User: The target is a DUF3509 domain-containing protein from Pseudomonas: MNTYLAQLAVEVAERYVIQTERHAEGLSISCRDLKGNLVASRILTAKQLRNASLVSLVMADLKSVLLAPQPLPPITPLPESLHPSAS

The starting nanobody, numbered sequentially along its chain, is: QVQLVESGGGSVQAGGSLRLSCAASGYTSSIYSVAWFRQAPGKGDERVAVIYIKSGSTNYADSVKGRFTISQDNAKNTVYLQMNSLKPEDTALYYCASSDNENPGYGYKNWGQGTQVTVSS

The two are predicted to dock like this:
């Protein structure tokens, strides 16, 4: 898991920053543009993280989104998650 | 948060039918679309069907058109995949996934655990 995200982070570094947040119930992955705006998010539970097939599928989905030719515009956050962590 | 749980997988002979269920719980009002994906050895990953919850619009992979039908029961927060005329090639792990964004280019935020479908000749 961490090796794949580290490699992806390097591959997309000219456009995006990948952040992970580990918590007791799993992992949150947030991808932000270089201005700090959220452009993608994935949530995996601890049980899901032990499912290698599912992790591969989720990582393939994320990779295809971040490597798409056209950069993603920022997404509108859910009302309860409005936080400009960078500013 | 959104939680998804698949059920309904199993073994069936070619030509048979199965119905998969994807039950959603948690903050289900945030769900814009639900998709079914499958993984099989030698075939890679495939998004087989999508339903957009509010419009009821659907989309299917060419490999399953005419055989699979995705539908919803919003009172039960459940999406179904009716699979008819099953072939051995449909053997796979099936996952449901949800998106909270109308733009499909963002992919799927939440995923289920998977349910196995095995089709024998």
């Amino acid at each position: 898991m961490n090796t794949y995200l580290a490699q992806l982070a390097v591959e997309v570094a000219e456009r995006y920053v990948i952040q992970t947040e580990r918590h007791a119930e799993g992992l949150s992955i947030s991808c932000r543009d270089l201005k700090g705006n959220l452009v993608a998010s994935r949530i995996l539970t601890a049980k899901q993280l032990r499912n290698a097939s599912l992790v591969s599928l989720v990582m393939a989905d994320l990779k295809s989104v971040l490597l798409a030719p056209q950069p993603l515009p920022p997404i509108t956050p859910l009302p309860e998650s409005l936080h400009p962590s960078a500013s | 948060q959104v939680q998804l749980v698949e059920s309904g997988g199993g073994s069936v002979q070619a030509g048979g039918s199965l119905r998969l269920s994807c039950a959603a719980s948690g903050y289900t009002s945030s769900i814009y679309s639900v998709a079914w994906f499958r993984q099989a050895p030698g075939k890679g990953d495939e998004r087989v069907a999508v339903i957009y919850i509010k419009s009821g619009s659907t989309n299917y992979a060419d490999s399953v058109k005419g055989r699979f039908t995705i539908s919803q029961d919003n009172a039960k927060n459940t999406v179904y995949l009716q699979m008819n005329s099953l072939k051995p090639e449909d053997t796979a792990l099936y996952y449901c996934a949800s998106s909270d964004n109308e733009n499909p280019g963002y992919g799927y935020k939440n995923w289920g655990q998977g349910t196995q479908v095995t089709v024998s000749s």

All structures and binding effects discussed here are computed rather than measured.

What does Y106L do in the binder's CDR3?

Model: Computed binding goes down. Leucine keeps the backbone hydrogen bond to target Arg42 and lies against target Leu72 and Ile75. Without a hydroxyl, it loses tyrosine's bond to the target's Pro73 backbone, a likely cost. The starting design remains the running best.

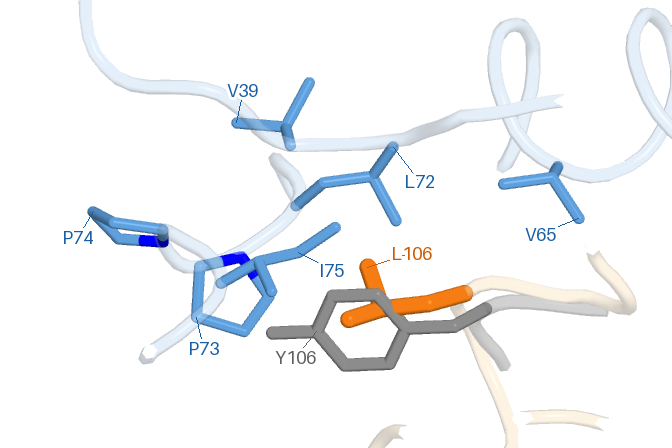
Y106L near target Leu72, Pro73 and Ile75, with the old side chain gray, the new one orange and target residues blue. In every panel, a dashed line is a polar contact in that particular model; the text follows the consensus of the predictions, so the two can differ.

User: And K109R, also in CDR3?

Model: Predicted affinity is essentially unchanged, so the edit is not kept. Both long, positive side chains rest against target Ser41 and Ile43, with the same backbone pairing to Ile43.

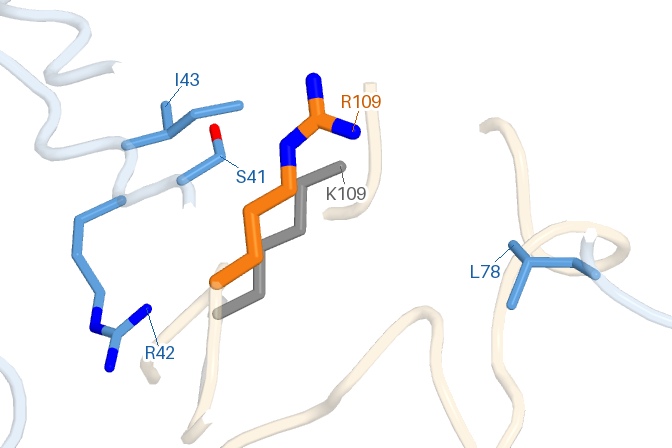
K109R beside target Ser41, Arg42 and Ile43.

User: What about N103L in that loop?

Model: The predicted effect is positive, making this mutant the running best. Neither asparagine nor leucine touches the target consistently, so contacts do not explain the gain.

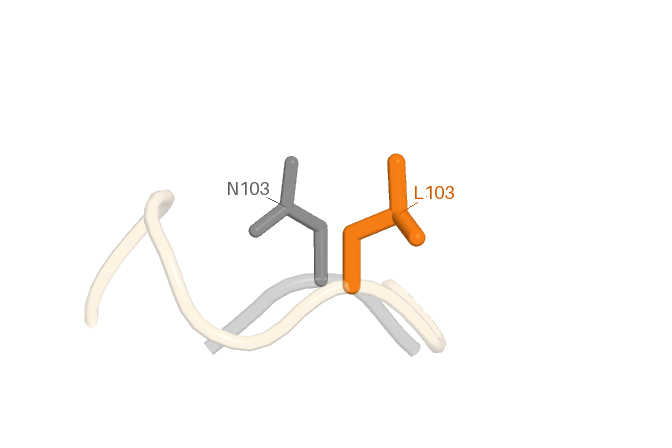
N103L, with no target residue near enough to draw.

User: How does Y32M/G105S/Y108V fare?

Model: Computed binding goes down sharply, and the mutant has no reliable placement. Previously, binder Tyr32 in CDR1 had no stable contact, Gly105 grazed target Val65 and Leu72, and Tyr108's backbone bonded to target Arg42 and Asp61. Disturbing CDR3 could be responsible, but the edits cannot be separated.

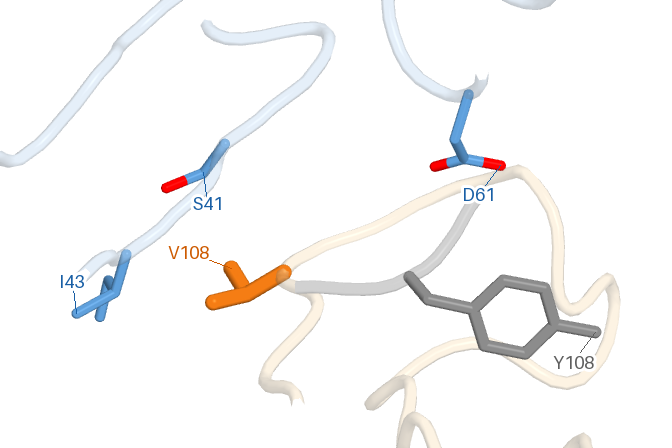
Y108V laid onto the earlier pose, near target Ser41, Ile43 and Asp61.

User: What happens with K109Q?

Model: Predicted affinity rises, and this becomes the running best. Glutamine only brushes target Ser41 and Arg42, giving up the Ile43 pairing. Binder framework residues Gln39 and Tyr95 gain hydrogen bonds to target Ser53, while other framework contacts disappear. The benefit may therefore be indirect.

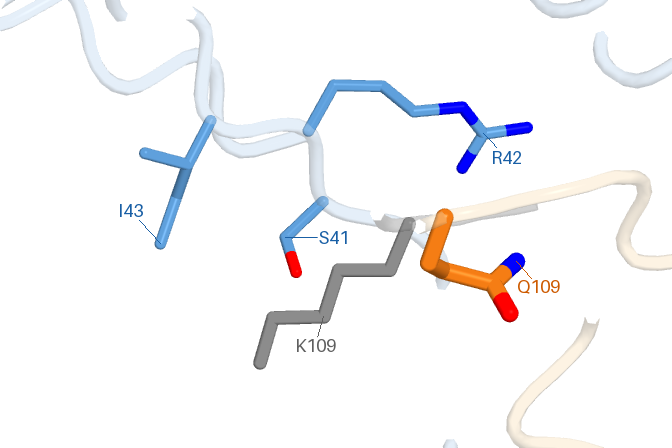
K109Q near target Ser41, Arg42 and Ile43.

User: What about G105T/Y106M/Y108S?

Model: The predicted effect is strongly negative, with no dependable bound structure. The mutant replaces a flexible glycine and the binder tyrosines that bonded to target Arg42, Asp61 and Pro73. The loop may lose its shape, though no single edit can be blamed.

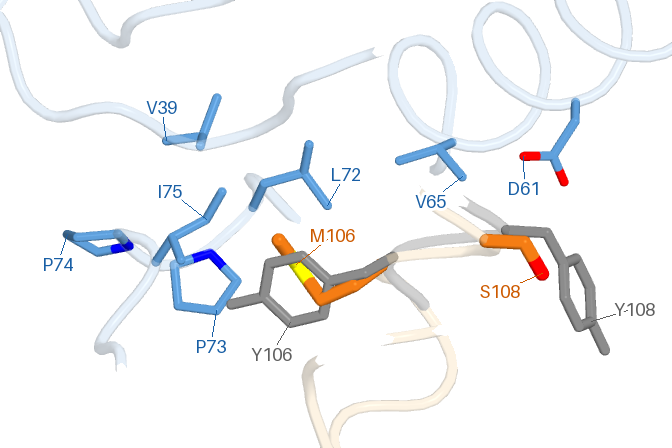
Y106M and Y108S near target Asp61, Val65, Pro73 and Ile75.

User: And Y106R?

Model: Computed binding holds steady, and the running best stands. Arginine preserves tyrosine's bonds to target Arg42 and Pro73 and adds one to the target's Val39 backbone. It loses contact with target Ile75, which binder Leu103 picks up. Its hydrogen-bond donors apparently substitute for the hydroxyl.

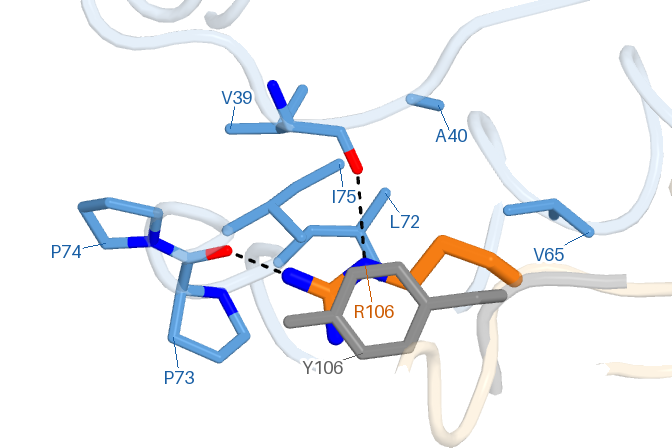
Y106R among target Val39, Leu72, Pro73 and Ile75.

User: What does G105N do?

Model: It is expected to reduce affinity. Like glycine, asparagine merely skims target Val65 and Leu72, now also Gln70. Neighbouring binder Tyr106 loses its Leu72 contact and Pro73 bond, suggesting that glycine helps position it.

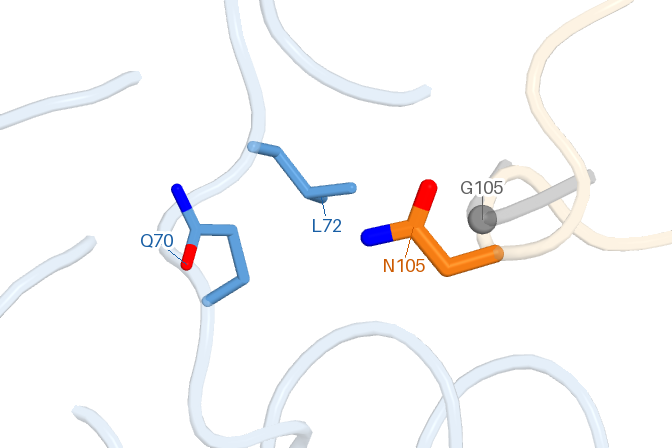
G105N near target Gln70 and Leu72.

User: And G107D, further along CDR3?

Model: Predicted affinity falls steeply, and the mutant cannot be placed with confidence. The glycine sits close to target Arg42, Asp61 and Val65. Aspartate may crowd that space and repel Asp61.

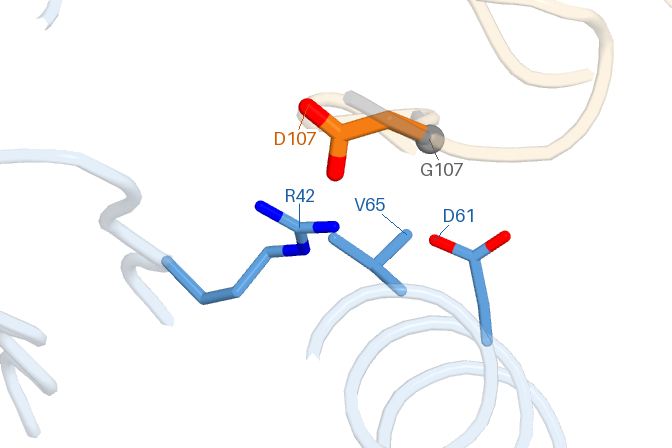
G107D laid onto the earlier pose, beside target Arg42, Asp61 and Val65.

User: How about Y106R/Y108F/Q109R?

Model: Computed binding goes up, giving a new running best with a shifted pose. Binder Arg106 bonds to the target backbone at Val39 and Pro73 and lies against Val39, Val65, Leu72 and Ile75. Binder Phe108 retains the backbone bonds to target Arg42 and Asp61, which need no hydroxyl. Binder Arg109 bonds to target Ser41 and restores the Ile43 pairing, while binder Leu103 reaches target Leu38 and Val39. Y106R alone was neutral, so the gain may depend on the combination.

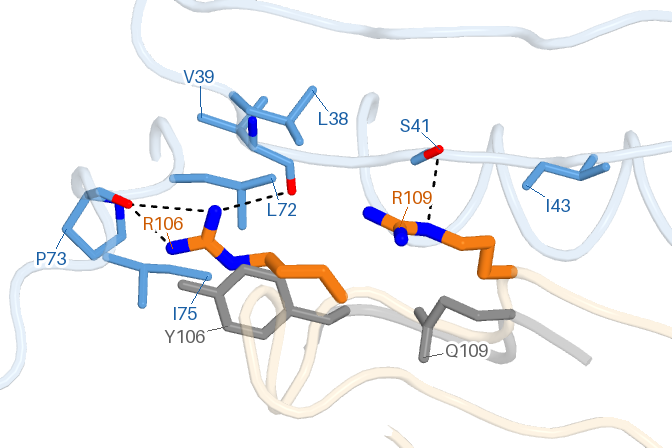
Y106R and Q109R near target Val39, Ser41, Ile43 and Pro73.

User: What comes of Y52K/R106W/G107W?

Model: The predicted effect is strongly negative. Position 52 in the binder's CDR2 stays uninvolved. Binder Trp106 trades arginine's Val39 and Pro73 bonds for target Ile75, Thr76 and Pro77, while Trp107's backbone bonds to target Arg42. Binder Leu103 leaves target Leu38 through Ala40. The bulky rings plausibly displace the loop, though neither is tested alone.

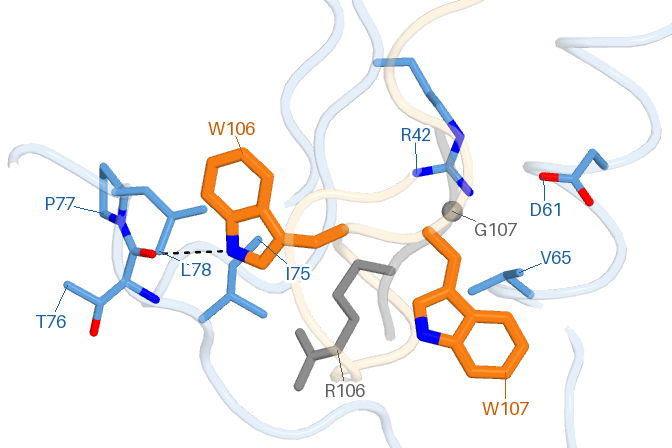
R106W and G107W near target Arg42, Ile75, Thr76 and Pro77.

User: And Y32D/L103I/G105R?

Model: Predicted affinity falls a long way. In the shifted pose, binder Ile103 keeps only target Ile75, whereas leucine also covered Leu38 through Ser41. Binder positions 32 and 105 lose their faint contacts with target Pro84 and Ser85. Isoleucine's branching may fit poorly, but the other edits could contribute.

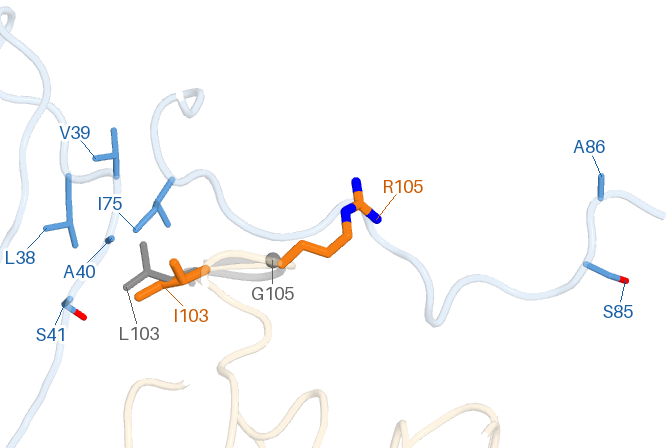
L103I and G105R near target Leu38, Val39, Ile75 and Ser85.

User: What does R106F do?

Model: Computed binding goes down substantially. Phenylalanine settles against target Ile75 and Leu78, losing arginine's bonds to Val39, Arg42 and Pro73. The pose moves, and binder Leu103 loses target Leu38 and Val39. As with Y106L, hydrophobic contact seems a poor substitute for a side-chain hydrogen bond.

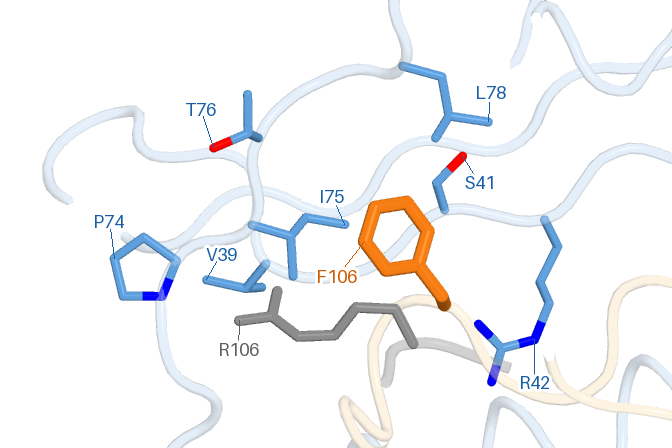
R106F near target Val39, Ile75 and Leu78.

User: What about Y32L/Y52F/G105K?

Model: This mutant is expected to reduce affinity. Binder Leu32 and Phe52 make no lasting contact. Binder Lys105 reaches target Leu72 and Pro73, which its glycine did not, but the pose changes and binder Leu103 leaves target Leu38 through Ala40. That exchange may explain the loss, without isolating an edit.

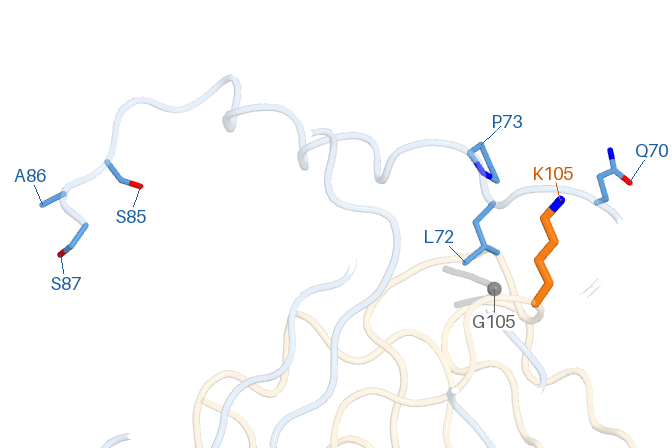
G105K near target Leu72, Pro73 and Ser85.

User: And P104D in CDR3?

Model: Predicted affinity falls sharply. Proline rests against target Ile75, whereas aspartate finds no stable partner. The pose shifts, again taking binder Leu103 off target Leu38 through Ala40. Proline's rigid, nonpolar ring probably both suits Ile75 and braces the loop.

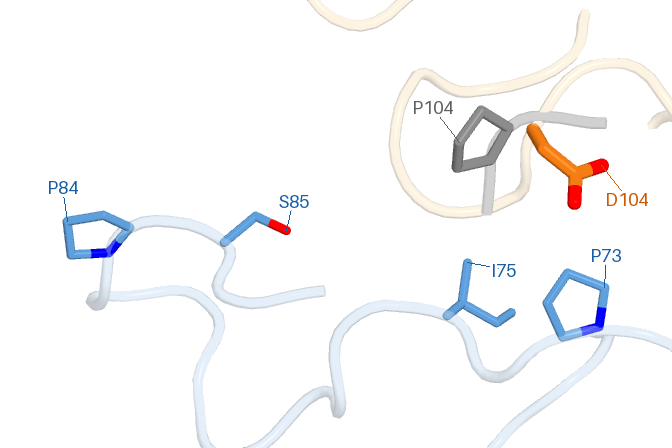
P104D near target Pro73 and Ile75.

User: How does S99T/R106P/R109Q fare?

Model: The predicted effect is heavily negative, and the running best stays. Binder position 99 still makes no regular contact. Binder Pro106 keeps the backbone bond to target Arg42 but cannot donate bonds to Val39 or Pro73. Binder Gln109 loses the target Ser41 bond and Ile43 pairing, and the pose shifts. Glutamine was favorable earlier, making proline a plausible but unproven cause.

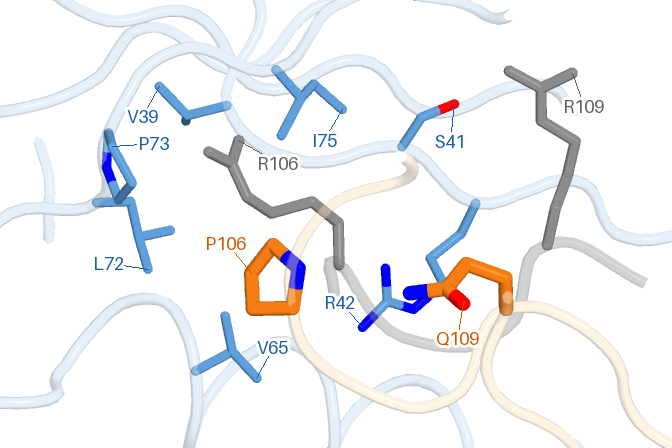
R106P and R109Q near target Val39, Ser41, Ile43 and Pro73.

User: Which design is best overall?

Model: Relative to the start, it is N103L/Y106R/Y108F/K109R, with much higher predicted affinity and a confidently modelled interface: QVQLVESGGGSVQAGGSLRLSCAASGYTSSIYSVAWFRQAPGKGDERVAVIYIKSGSTNYADSVKGRFTISQDNAKNTVYLQMNSLKPEDTALYYCASSDNELPGRGFRNWGQGTQVTVSS

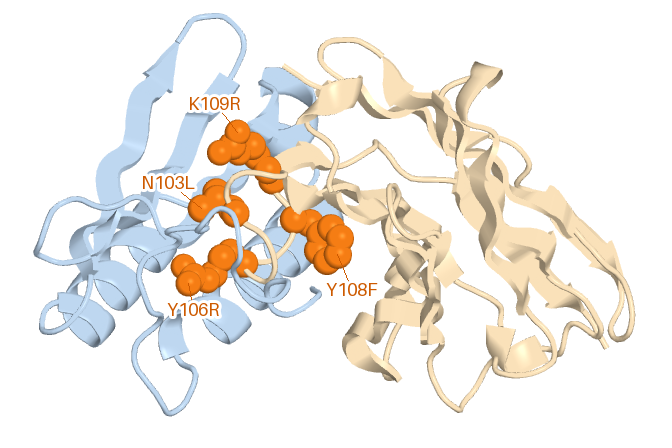
The final complex, with the target pale blue, the binder pale orange and changed side chains as orange spheres.

User: What does this target want from a binder?

Model: The predictions favor a CDR3 that combines nonpolar contact with backbone hydrogen bonds. Binder Leu103 covers the target's Leu38 to Ser41 stretch and joins Pro104 against target Ile75. Binder position 106 does best with a long donor, arginine or tyrosine, reaching the target's Pro73 backbone. Position 108 carries tyrosine or phenylalanine, its backbone bonding to target Arg42 and Asp61. Position 109 depends on context: glutamine helps earlier, while arginine engages target Ser41 and Ile43 in the final design.

In the binder's unedited framework, Phe37, Tyr95 and Trp111 cover the helical patch around target Leu54 and Leu57, and Gln39 bonds to target Ser53.

The predictions argue against replacing binder Gly105 or Gly107, putting aspartate at 104, using a purely nonpolar side chain at 106, or pulling Leu103 away from the target.